# Substitutions in a minibinder against an Acidobacteriota DUF1080 protein

The starting design was a 64-residue minibinder that laid four strands against a largely loop-built surface of a DUF1080 domain-containing protein from an Acidobacteriota bacterium. All structures and effects on binding were computed, and none was tested experimentally.

Target sequence: MVKYLLLCFAILGLFTTPGMAQSNGWKQLFNGKNMDGWEHVGPGGFKVVDGMLESYGGMGLLWYTGQKFGNSEIRAVYKMRDKNDNSGVFIRIPIKPREPWMPVHYGYEVQIDNDPGNETKEYHSTGSLYSISKALAYPGKGSGQWNTMLITLDGPHTIVTVNGVKVTDYTEGQPAPPRKFDFEPYRGPRPNEGYIGLQNHSNNDIVFFKEVAVRPLQK

Starting binder: MRLFIFVLAETKEEAEEAIKAIEAYAKARGYSVDIEVEENKEFGNGLRLTPISAIIKSPGYKDR

Binder F4, F6 and P51 covered a hydrophobic patch around target P94, I95, M102 and Y106. Binder D34 and E38 formed salt bridges with target R98 and K68, respectively, while binder residues 42–44 ran along target P189–N192.

Each mutant was compared with its parent, the best design up to that point. Residues belong to the binder unless marked as the target's.

## 1. P51Y

Binding with P51Y was predicted to worsen sharply. P51, on strand 4, had rested against target P94 and I95, but the mutant could not be docked reliably. A compact proline ring may fit this spot in a way that bulky tyrosine cannot.

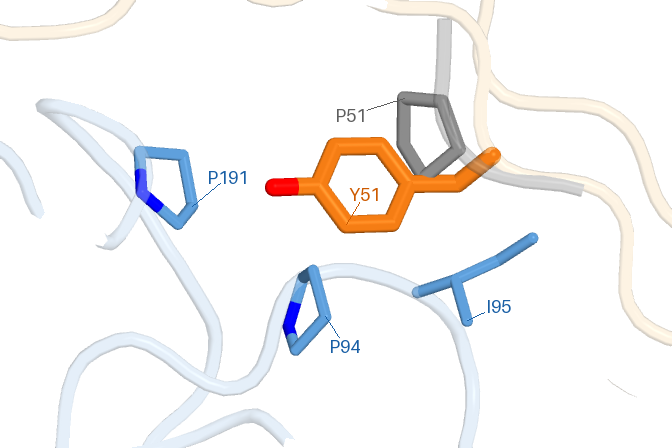
P51Y near target P94, I95 and P191, with the old side chain gray, the new one orange and target residues blue. These views use one predicted model apiece and draw its polar contacts as dashes; a bond that most other predictions lack is treated as absent in the text.

## 2. F4K

Incorporating F4K was expected to reduce affinity greatly. The strand 1 phenylalanine had lain against target E99 and M102, and no dependable complex emerged with lysine. Any attraction to the glutamate apparently could not replace a broad nonpolar face against the methionine.

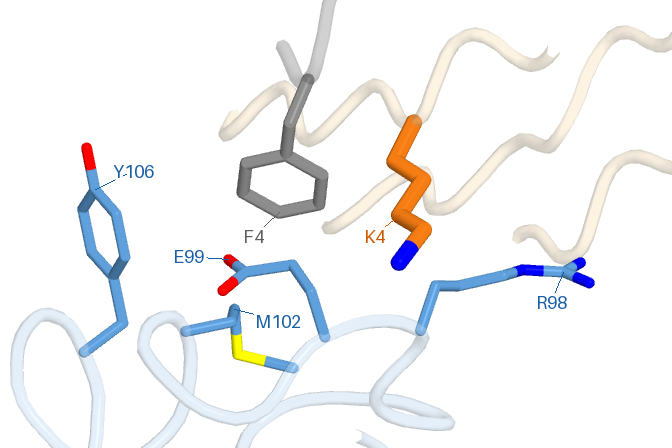
F4K with target R98, E99, M102 and Y106.

## 3. F43Y

The F43Y mutant was predicted to bind more tightly and became the parent. Both rings, on strand 3, lay against target P189, R190 and P191. Aromatic faces generally pair well with proline, but the unchanged contacts did not explain the hydroxyl's benefit.

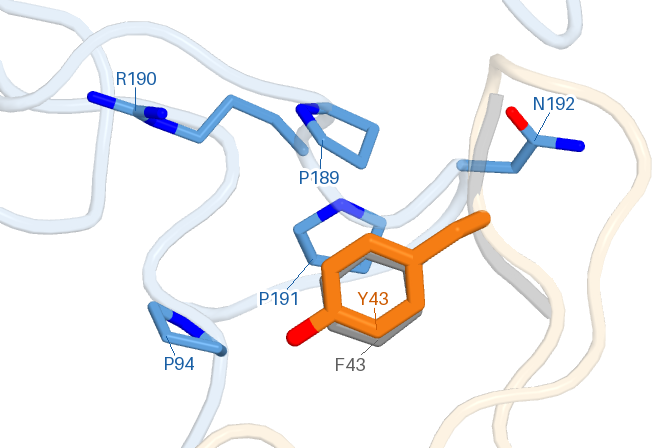
F43Y with target P94 and P189–N192.

## 4. R2T, E36Q, E38Y and E42L

Binding with R2T, E36Q, E38Y and E42L was predicted to be far weaker, with no credible binding mode. In the parent, R2 and E38 formed salt bridges with target E99 and K68, E36 touched target I95, K96 and R98, and E42 bonded through its backbone to target N192. Losing the charge pairs was a plausible cause, though no substitution could be singled out.

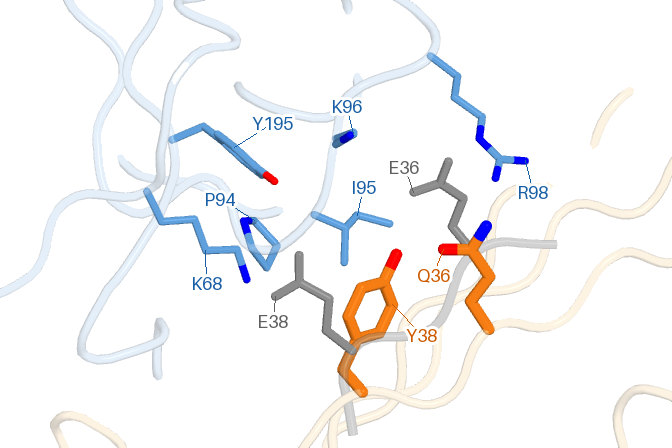
E38Y and E36Q with target K68, P94, I95, K96, R98 and Y195.

## 5. S53M

Incorporating S53M was expected to leave affinity about the same, so the parent stayed. On strand 4, serine's hydrogen bonding to target R98 gave way to methionine packing against target I95, R98 and M102, while F6 lost contact with target I95. The gains and losses may have cancelled.

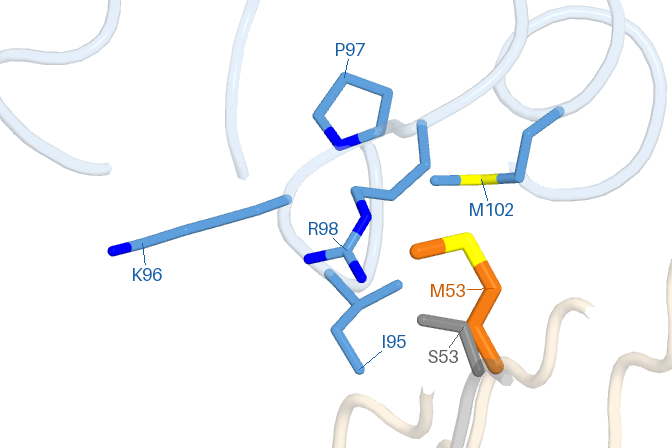
S53M with target I95, K96, P97, R98 and M102.

## 6. D34T, E36T, P51V and A54V

The mutant carrying D34T, E36T, P51V and A54V was predicted to bind much less tightly, and its placement was uncertain. It removed both acids beside target R98, replaced the proline against target P94 and I95, and enlarged a marginal contact residue, A54. Lost charge or altered strand 4 shape could each have contributed.

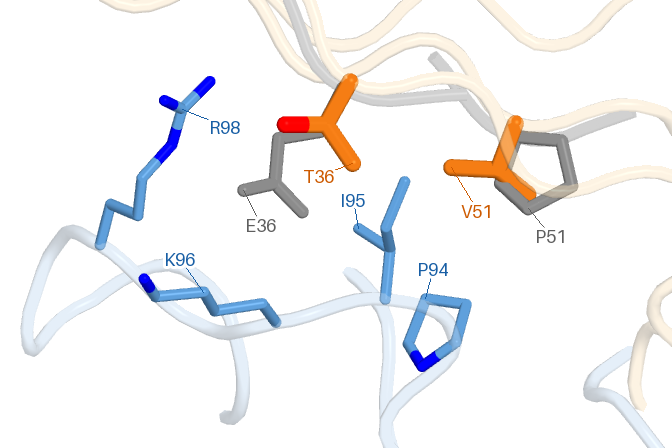
E36T and P51V laid onto the parent's pose, with target P94, I95, K96 and R98.

## 7. P51M

Binding with P51M was predicted to deteriorate severely. No reliable arrangement replaced proline's contact with target P94 and I95. Since flexible methionine fared as poorly as tyrosine, the position probably needed proline's compact shape or backbone constraint as well as hydrophobicity.

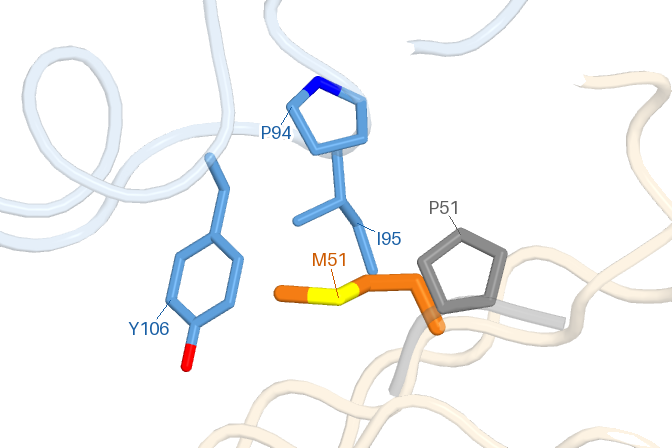
P51M with target P94, I95 and Y106.

## 8. A54D

Incorporating A54D was expected to lower affinity drastically, and it left the complex poorly defined. Alanine had only grazed target R98, so lost contacts explained little. Aspartate is unfavorable in many strands and may have disturbed the binder's own sheet.

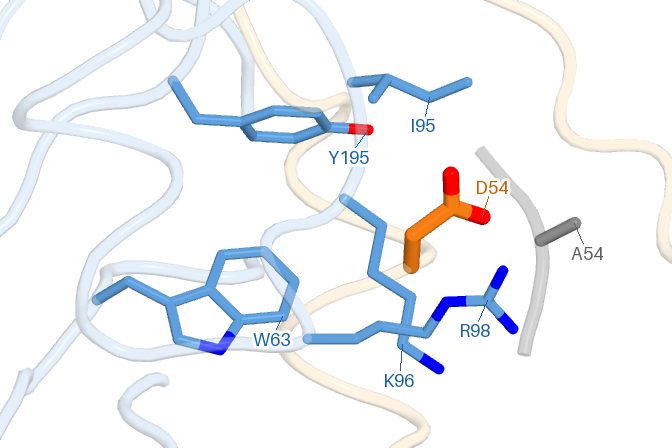
A54D laid onto the parent's pose, with target W63, I95, K96, R98 and Y195.

## 9. E42L

The E42L mutant was predicted to bind more strongly and was carried forward alongside Y43. Leucine kept the backbone-to-backbone hydrogen bond from strand 3 to target N192 and added packing against that residue, which plausibly explained the gain. This also suggested that E42L was not the cause of mutant 4's decline.

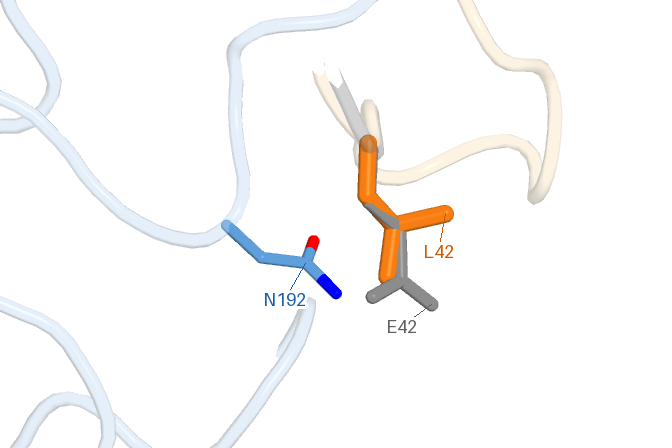
E42L beside target N192.

## 10. Y43K

Binding with Y43K was predicted to fall steeply. Tyrosine had covered target P189, R190 and P191, whereas lysine yielded no trustworthy complex. It offered the prolines no flat face and may have brought positive charge too near the arginine.

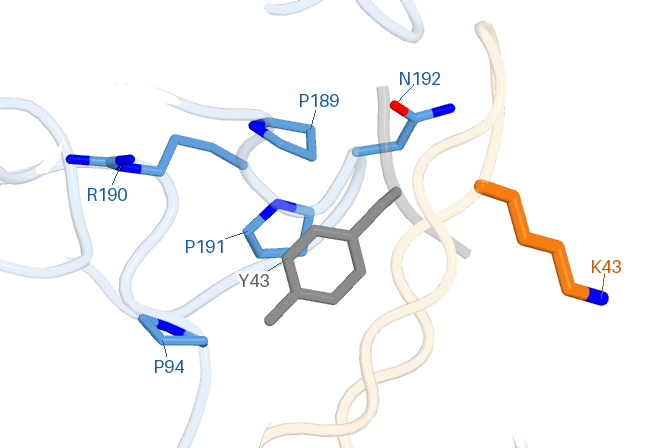
Y43K laid onto the parent's pose, with target P94 and P189–N192.

## 11. Y43T

Incorporating Y43T was expected to cost a great deal of affinity, and docking was again inconclusive. Threonine retained a hydroxyl but was probably too short to span target P189–P191. Together with the lysine result, this pointed to the aromatic ring as the main requirement.

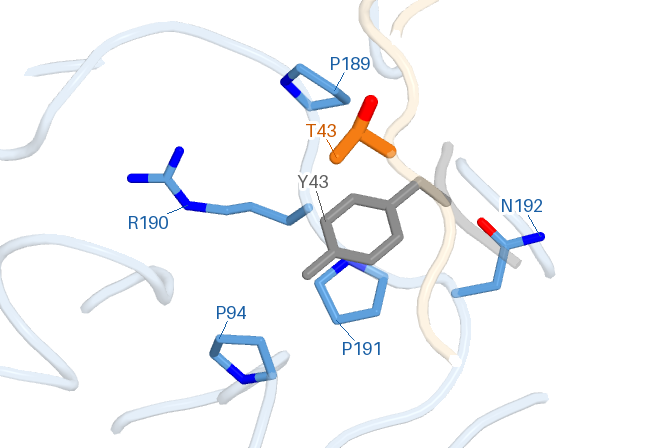
Y43T laid onto the parent's pose, with target P94 and P189–N192.

## 12. L42Y, Y43F, L49A and S53A

The mutant combining L42Y, Y43F, L49A and S53A was predicted to bind far more weakly, with no well-supported orientation. It reversed one favorable substitution and replaced the leucine against target N192. It also trimmed L49, which skimmed target P189, and removed the serine hydroxyl near target R98. The individual costs could not be separated.

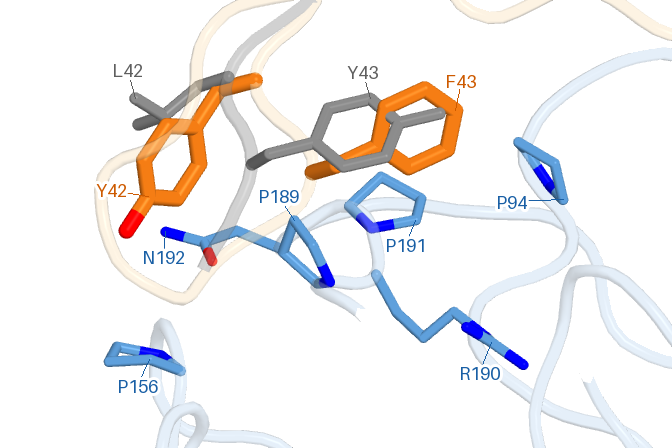
Y43F and L42Y laid onto the parent's pose, with target P94, P156 and P189–N192.

## 13. G44K

Binding with G44K was predicted to worsen greatly, and the mutant found no convincing position on the target. The loop glycine had made backbone hydrogen bonds to target R190 and N192. That close approach may require glycine's backbone freedom or its lack of a side chain.

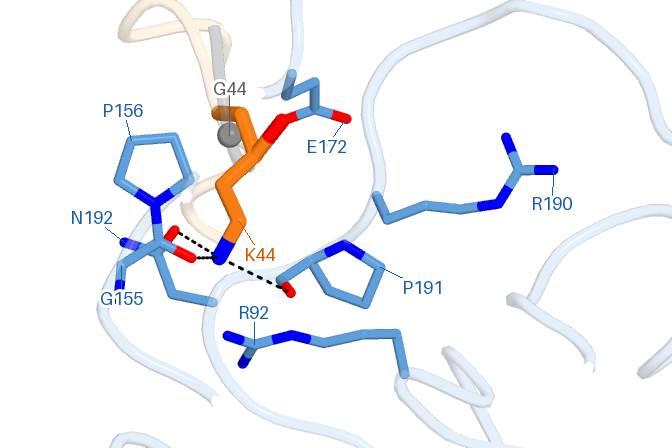
G44K with target R92, G155, P156, E172 and R190–N192.

## 14. D34Q

Incorporating D34Q was expected to reduce affinity substantially. On strand 2, aspartate's salt bridge and backbone hydrogen bond to target R98 dwindled to a faint contact. S53 lost its backbone bond to that arginine, and K41 lost contact with target P94 and E193. E36 gained a salt bridge to target R98 and G44 a hydrogen bond to target E172, evidently without compensating. The aspartate may have helped position the wider interface.

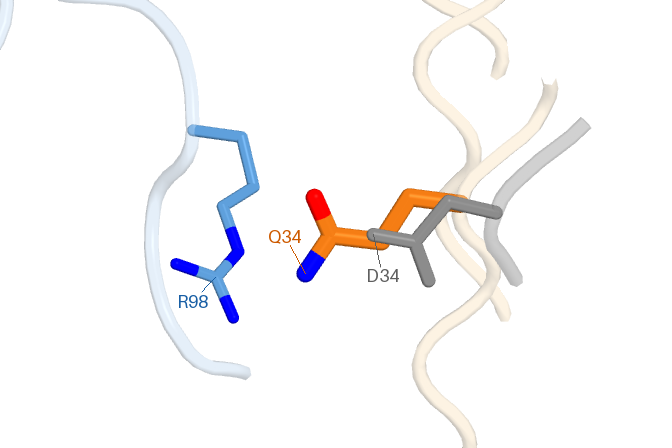
D34Q beside target R98.

## 15. E36D, K41S, Y43F and N45A

The mutant with E36D, K41S, Y43F and N45A was predicted to bind much more poorly and could not be placed with confidence. It shortened side chains touching target I95 and R98 (E36), target P94 and P191 (K41), and target P189 (N45), and removed the Y43 hydroxyl. Cumulative loss of packing was one possible explanation.

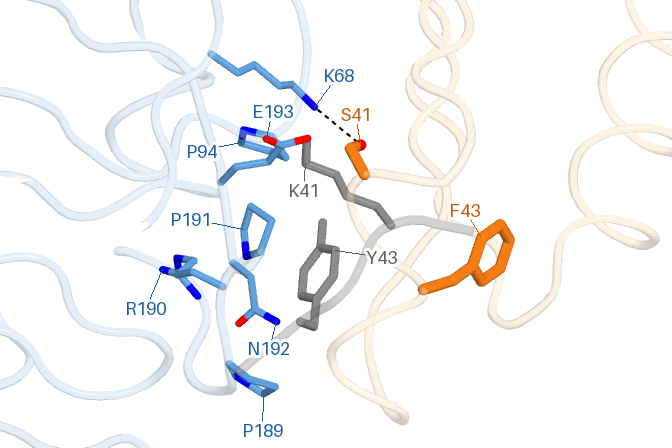
K41S and Y43F with target K68, P94 and P189–E193.

## 16. F6H, E36A, L42F and L49F

Binding with F6H, E36A, L42F and L49F was predicted to weaken markedly. On strand 1, H6 touched target M102 and Y106 but gave up phenylalanine's contact with target P94 and I95. A36 only brushed target I95 and R98, F42 kept the backbone bond to target N192 without the packing, and position 49 remained peripheral. R2 also lost its bonds to target R98 and E99, and K41 its bond to target E193. The interface seemed to loosen broadly, with no single cause isolated.

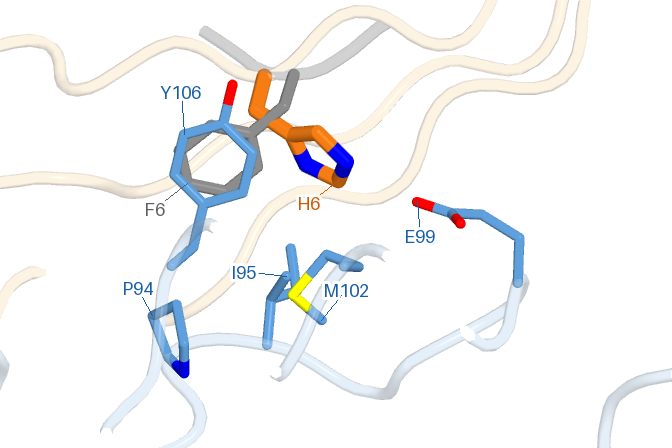
F6H with target P94, I95, E99, M102 and Y106.

## 17. I5V, E36D, K41Q and I55V

Incorporating I5V, E36D, K41Q and I55V was expected to raise affinity, and all four were kept. K41 had sat near the like-charged target K68. Q41 hydrogen-bonded to it instead, giving up contacts with target P94, P191 and E193. D36 still touched target I95 and gained a salt bridge to target R98, while D34 and S53 lost their hydrogen bonding to that arginine. V55 stayed against target R98, and position 5 had no consistent target contact before or after. Better charge matching was a plausible explanation, but the credit belonged to the set.

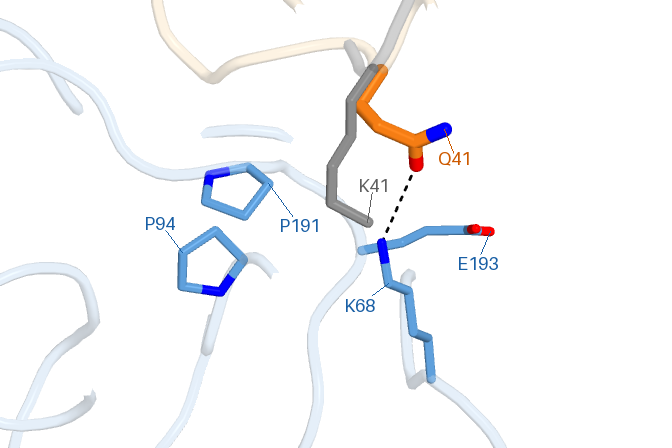
K41Q with target K68, P94, P191 and E193.

## What the predictions favored

Mutant 17 was the best design overall, carrying I5V, E36D, K41Q, E42L, F43Y and I55V. Its interface was modeled with confidence, and it was predicted to bind far better than the starting design.

Final binder: MRLFVFVLAETKEEAEEAIKAIEAYAKARGYSVDIDVEENQLYGNGLRLTPISAVIKSPGYKDR

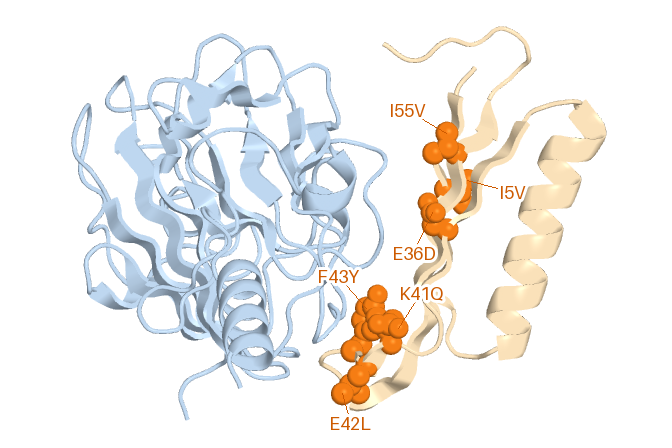
The final complex, with the target pale blue, the binder pale orange and side chains differing from the start as orange spheres.

The predictions favored nonpolar cover for the target's P94, I95, M102 and Y106 patch, supplied by F4, P51 and, on less direct evidence, F6. Along target P189–N192, they favored leucine at 42, an aromatic ring at 43 (tyrosine over phenylalanine) and glycine at 44.

The best model also complemented the target's charges. D34 and D36 lay at target R98, with D36 making the salt bridge, E38 and neutral Q41 met target K68, and R2 paired with target E99. Position 53 tolerated either serine or methionine.

The predictions argued against lysine at 4, 43 or 44, threonine at 43, larger side chains at 51, glutamine at 34 and aspartate at 54.